The target is a TusA-related sulfurtransferase from Gammaproteobacteria.

Target sequence: MQHTPTETEITELLDASGLSCPLPLLKAKQALSQMAPGEVLKVIATDAGSVRDFRVYVDNSDHEMVDSFTEGECYIHIIRRGKVMQKGSKSLNA

Starting minibinder: SNEDSLEEVIEKLVPKIREPIKELPPGDQEEVYSKVLLLILKAQDEASPEDMERLFKGVEKLMKEVKKILKQ

Folding the sequences together gives this model.
């Protein structure tokens, strides 16, 4: 079965091509903070390090990685904004 | 007022990662990178929109040092 990204309803597009890591992630986080929960951001990156960066970020957030794949020389990250904003519920007074 | 929040946090990270990274195998270097990234993301959460450009510039300086330490 090949990966077929359905036309997920993309709310915002971030073209981060040409940017060195971790800038694609930082700009994506900035964009997500300006979006409503449930909205979807598509990020286009060209630095392979973005794969690790986005995995780390999403795993430590309430966002959802809808999809992550390569297309040509681009690394595509499809992220759904989570419901909880900036503050994780852990890491404070554990 | 907390001008120490962004750039000072980043500048304090450089020495904490320089020595450990140089002596670590590659797998541990990835772990250190992830911790640095998470700290940057936390600083970004606390930054005002006006501080965002200063944050990005501080991150560029930090990553310049990290790349020198990784020697890749």

Nothing here was measured in the lab: the structures are computed, and each effect was called from the predicted interface.

## Design 1: V59L

V59, on the binder's third helix, packed against the target's P22 and L26. At first pass, V59L seemed to hurt predicted binding, and the starting sequence remained the working design. L59 found no steady partner, and the binder shifted: F56 and M63 lost their contacts, while E7 and I10 on helix 1 reached the target's K27 and L26. The longer leucine probably did not fit where valine had.

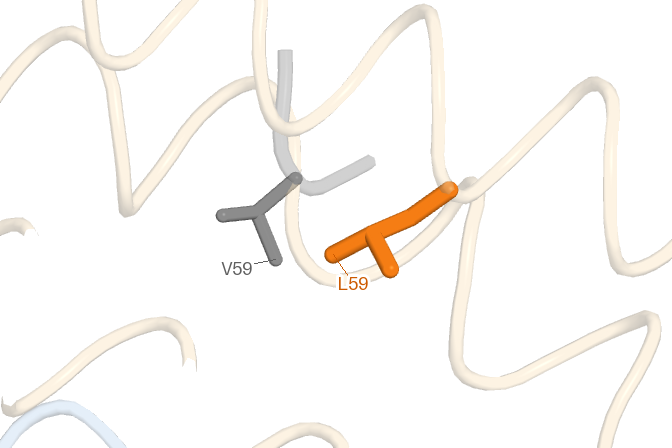
V59L, with the old binder laid onto the new pose; close-ups show old side chains in gray, new ones in orange and target residues, when near enough, in blue. Each close-up shows one of several predicted models, with close polar atoms joined by dashes; the discussion ignores those that don't recur across predictions.

## Design 2: S5E + K61E

Neither S5 on helix 1 nor K61 on helix 3 had a steady partner on the target. Taken together, the changes appeared to favor binding in the model, and both entered the working design. The glutamates made no steady contact either, so the contacts left the gain unexplained. Extra negative charge may have suited a site bearing the target's K27, K29 and R52.

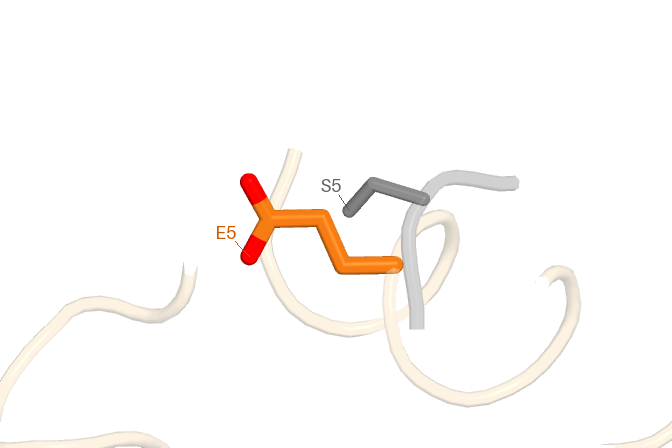
S5E, with no target residue close enough to draw.

## Design 3: M63I

M63, on helix 3, rested against the target's P22. With M63I adopted, the target was predicted to be held far more weakly, so methionine stayed. I63 made no steady contact, and the binder again shifted toward helix 1, losing F56's packing on the target's L23 and L26 and Q44's on K29. A shorter, beta-branched side chain may have lacked methionine's reach and flexibility.

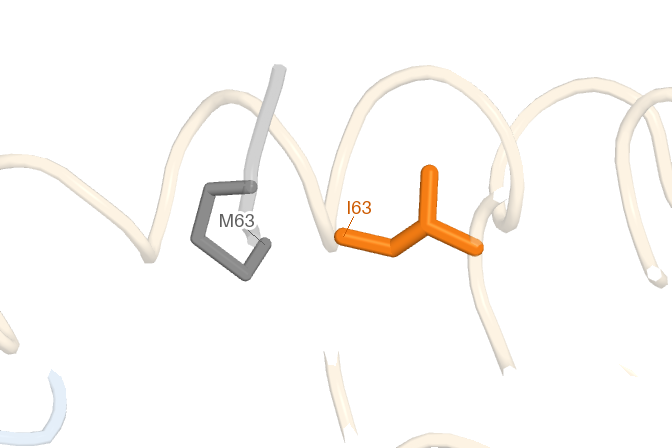
M63I, with the old binder laid onto the new pose and no target residue near enough to draw.

## Design 4: L6F + I10V + D51A

L6 and I10 on helix 1 and D51 on helix 3 all lacked steady target contacts. Under these changes, predicted affinity moved upward, and all three were carried forward.

The binder settled into a different pose. F6 packed on the target's L26, and V10 on P22 and L26, while A51 made no steady contact. The binder's E3 reached Q30 and its E7 formed a salt bridge with K27, as F56 left the interface. Helix 1 had also come forward in designs 1 and 3, so the shift alone was not enough. Here it probably offered a better hydrophobic fit, though no single change could be credited.

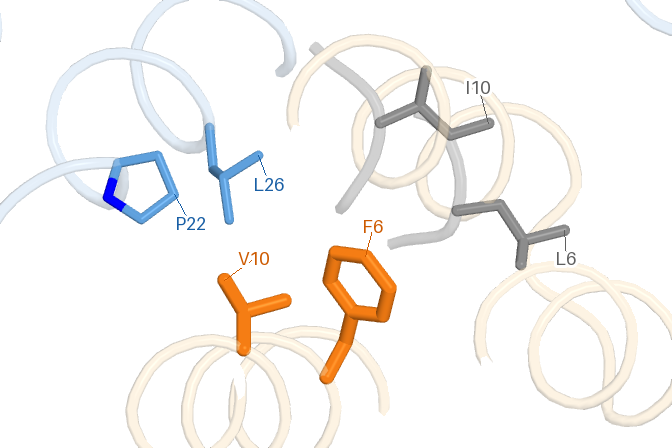
L6F and I10V by the target's P22 and L26, with the old binder laid onto the new pose.

## Design 5: E3H + Y33R

E3 lay against the target's Q30, and Y33, on helix 2, packed on and hydrogen-bonded to its D53. A first look suggested that the pair hurt predicted binding, and neither was kept. H3 still touched Q30, but R33 made no steady contact despite the acidic D53 nearby, and the binder's L37 lost P22. Flexible arginine may have been a poor substitute for a ring that held its hydroxyl in place, although E3H could have contributed.

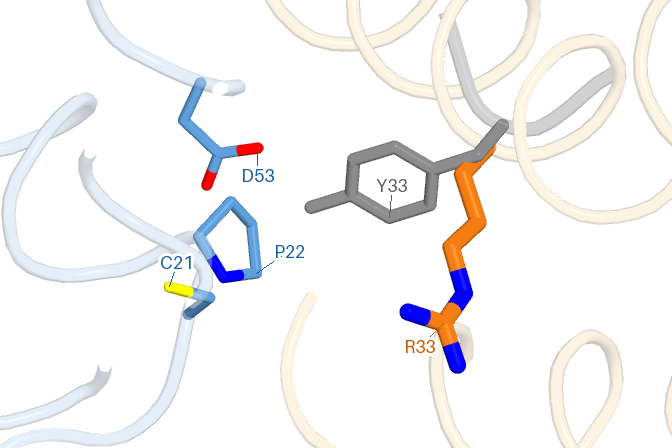
Y33R near the target's C21, P22 and D53.

## Design 6: L37W + D45P

L37, in the middle of helix 2, packed among the target's P22, L25, D53 and V56, while D45 formed a salt bridge with K29. Together, the changes appeared to strongly disfavor predicted binding and were dropped. The model could not place the binder with confidence, so there were no new contacts to read. Tryptophan could have overfilled a snug site, and proline both removes the charge and tends to break helices; either might have been enough.

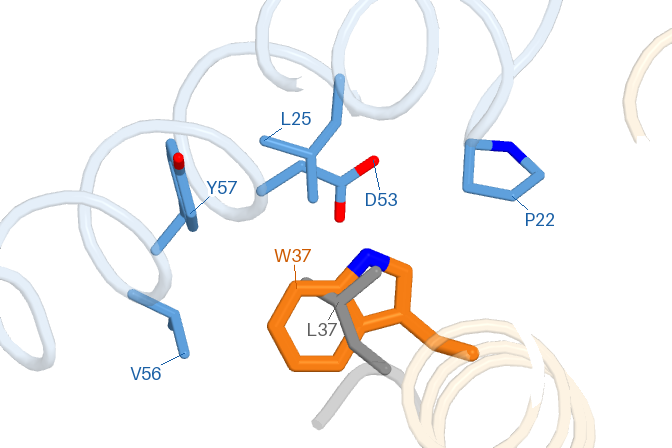
L37W with the target's P22, L25, D53, V56 and Y57.

## Design 7: Y33A

This change removed only the tyrosine ring and hydroxyl that engaged the target's D53. With alanine there, the target was expected to be held more weakly, and Y33 stayed. A33 touched R52 and the binder's R18 hydrogen-bonded to the backbone of C21, but E30 lost its packing on R52 and L37 lost P22. As arginine had also failed to engage D53, tyrosine probably supplied both a well-placed polar group and bulk that steadied its neighbors.

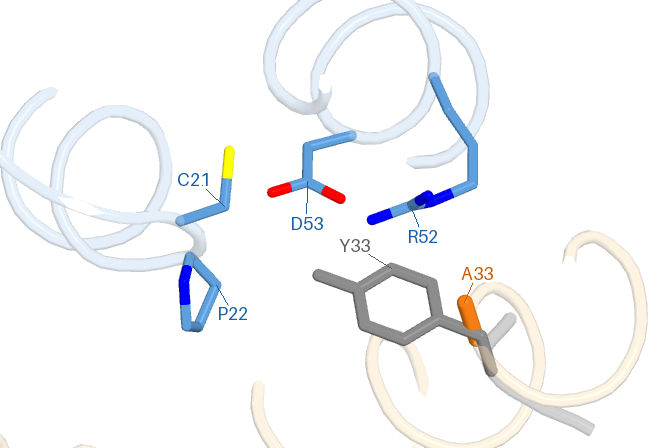
Y33A near the target's C21, P22, R52 and D53.

## Design 8: E3T

E3, near the start of helix 1, packed against the target's Q30. Under E3T, computed affinity moved downward, so glutamate was retained. T3 only grazed Q30, suggesting that threonine was too short. The lost charge may also have mattered, since acidic residues stabilize the first turn of a helix.

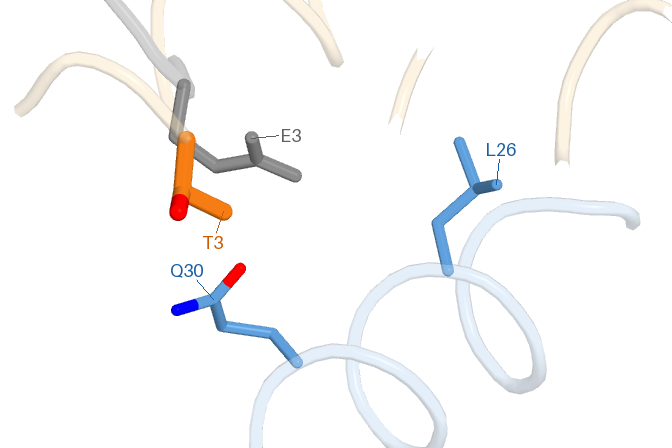
E3T beside the target's L26 and Q30.

## Design 9: E3L + F6M + E30Y

The binder's E3 touched the target's Q30, F6 covered L26, and E30 on helix 2 packed on R52 and formed a salt bridge with it. On first inspection, the trio seemed to hurt predicted binding badly, and none was kept. L3 still reached Q30, but M6 barely met L26, and Y30 lay against R52 without the salt bridge. Thinner hydrophobic cover and a lost charge pair were both plausible causes, but could not be separated.

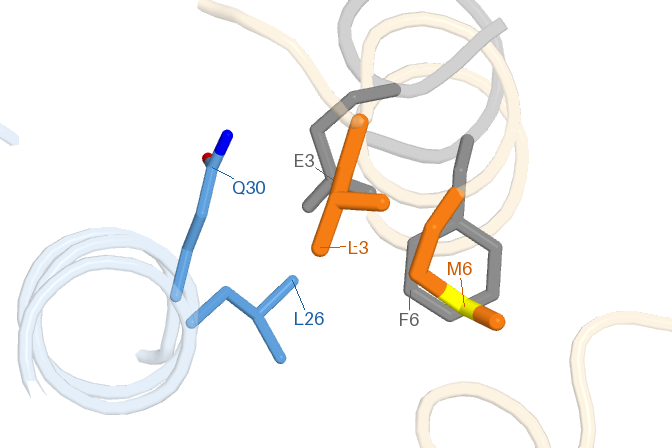
E3L and F6M beside the target's L26 and Q30.

## Design 10: F6W + Q44L

F6 packed on the target's L26, while Q44 on helix 2 hydrogen-bonded to the L26 backbone and packed on L26 and K29. As a pair, the changes appeared to disfavor modelled binding heavily and were discarded. W6 had no steady contact, and L44 only brushed its former partners. The pose shifted, bringing the binder's F56 back to L23 and pulling E3 and E7 off Q30 and K27. Tryptophan may have been too bulky, and leucine cannot replace glutamine's side-chain hydrogen bond.

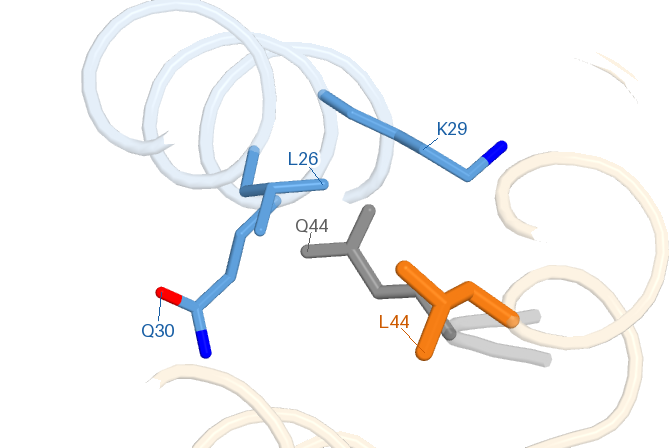
Q44L beside the target's L26, K29 and Q30.

## Design 11: L41Y

L41, on helix 2, sat among the target's L25, K29 and Y57, with its backbone hydrogen-bonded to K29. With tyrosine in its place, the predicted hold on the target was far weaker, and leucine remained. Y41 kept K29 and Y57 but lost L25. Elsewhere, the binder's E7 stopped packing on K27, and Y33 on D53. The large, rigid ring probably could not seat as leucine did.

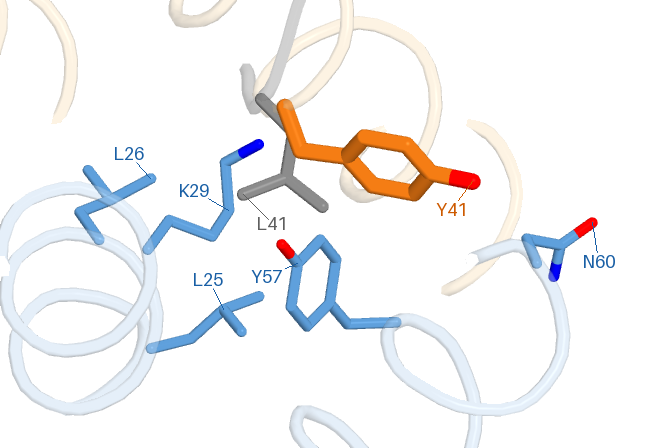
L41Y among the target's L25, L26, K29, Y57 and N60.

## Design 12: L41F

The same leucine, nestled against the target's L25, K29 and Y57, now became an aromatic residue without a hydroxyl. Under L41F, predicted affinity fell, less steeply than with tyrosine, and the change was dropped. F41 packed on all three partners and added V56, but the backbone hydrogen bond to K29 disappeared, as did Y33's packing on D53. Both rings seemed to disturb the seating of helix 2, with tyrosine's hydroxyl perhaps adding a further penalty.

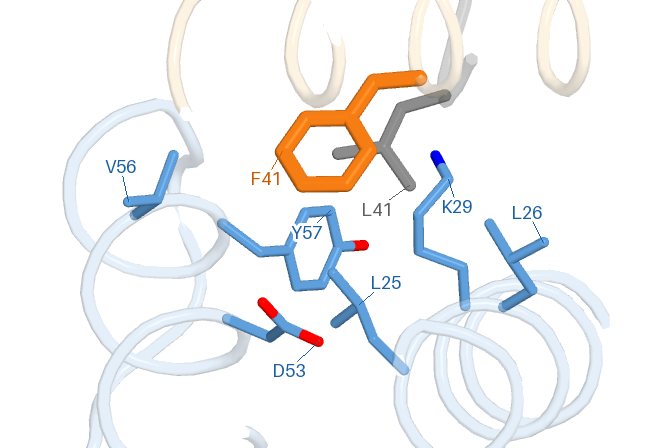
L41F among the target's L25, L26, K29, D53, V56 and Y57.

## Design 13: E11M

E11, on helix 1, lay against the target's L23. At first pass, E11M seemed to help predicted binding, and it joined the working design. M11 packed along the target's S20, C21 and P22 loop, while the binder's I40 lost L26. A flexible, nonpolar side chain probably suited this uncharged patch better than a carboxylate, which is costly to strip of water.

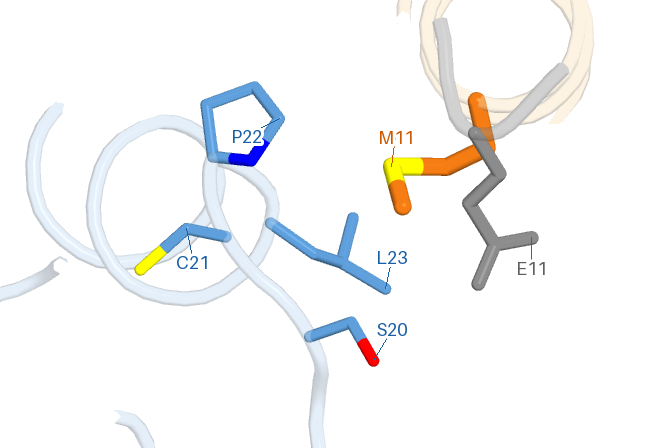
E11M by the target's S20, C21, P22 and L23.

## Design 14: E31K + V66A

Neither E31 on helix 2 nor V66 on helix 3 made steady contact with the target. Taken together, the changes appeared roughly neutral for predicted binding and were not carried forward. Both positions stayed out of the interface, which likely explained the tolerance. The binder's M11 picked up L23 and Y33 lost its hydrogen bond to D53, with no evident net effect.

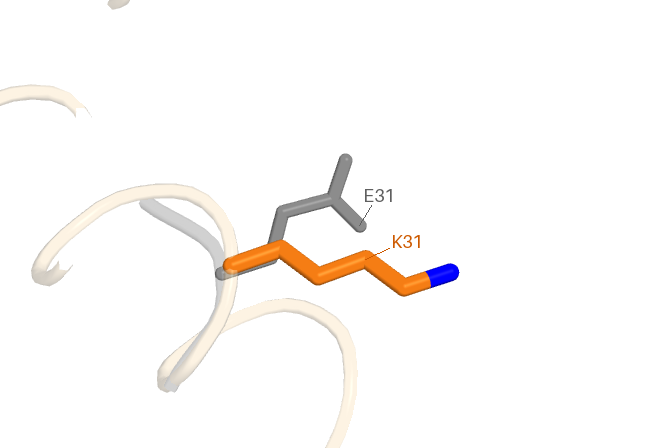
E31K, with no target residue close enough to draw.

## Design 15: E31K + K57R

E31K was now paired with a change at K57 on helix 3, which likewise had no steady target partner. With both adopted, the target was predicted to be held about equally tightly, so the working design stood. Neither new side chain engaged the target. A second neutral result with E31K argued against a simple rule that overall negative charge helped.

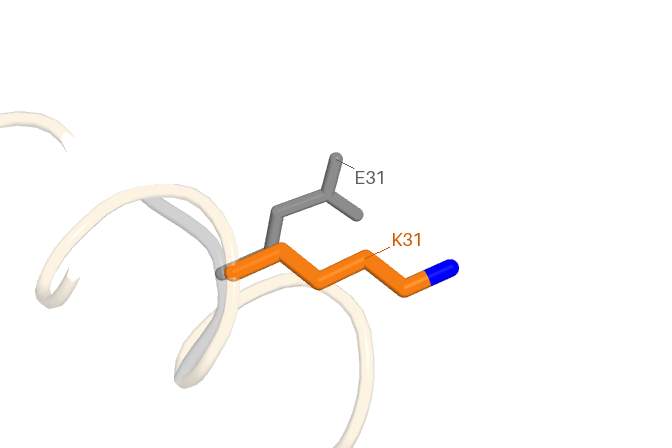
E31K in this pairing, with no target residue in drawing range.

## Design 16: K64D

K64, on helix 3, had no steady contact with the target. Under K64D, computed affinity hardly moved, and the change was left out. D64 also stayed clear of the target, while the binder's M11 gained L23. The reversed charge was probably too remote to matter.

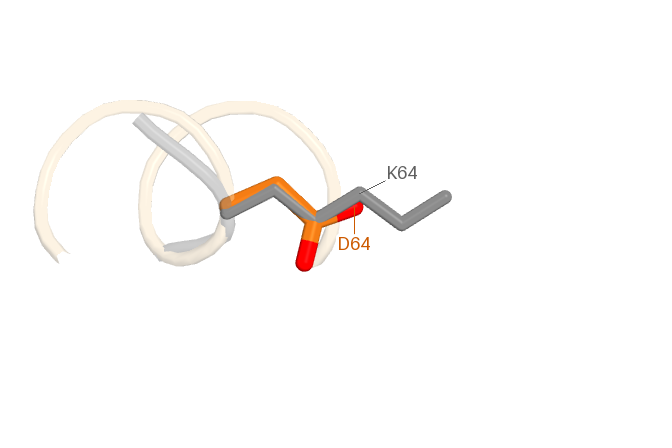
K64D, with the old binder laid onto the new pose and no target residue near enough to draw.

## What the target favored

The best overall was design 13, carrying S5E + L6F + I10V + E11M + D51A + K61E. Its interface was confidently modelled, and its predicted binding was far better than the start's.

Final sequence: SNEDEFEEVVMKLVPKIREPIKELPPGDQEEVYSKVLLLILKAQDEASPEAMERLFKGVEELMKEVKKILKQ

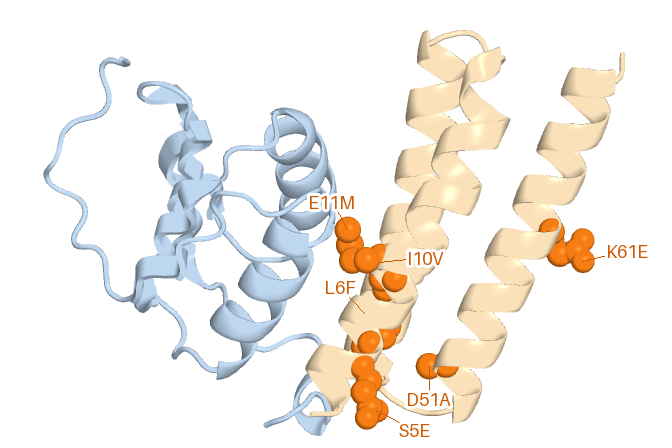
The final complex, with the target pale blue, the binder pale orange and side chains that differ from the start as orange spheres.

The predictions favored an interface carried by helices 1 and 2. On helix 1, they favored nonpolar cover for the target's S20–P22 loop and L26, supplied by the binder's F6, V10, M11 and V14. On helix 2, they favored leucines at 37, 38 and 41, lying across the target's L25, V56 and Y57.

Around that core, the favored design used the binder's E7, E30 and D45 for salt bridges to the target's K27, R52 and K29. Y33 hydrogen-bonded to D53, Q44 to the L26 backbone, and E3 reached Q30. The binder's R18 remained near the like-charged R52, an untested possible liability.

The predictions argued against aromatic rings at binder position 41 and against shortening E3 or Y33. Combinations that put tryptophan at 6 or 37, proline at 45, leucine at 44 or tyrosine at 30 also fared badly, though the blame could not be divided. Positions 31, 57, 64 and 66, outside the interface, tolerated the changes tried.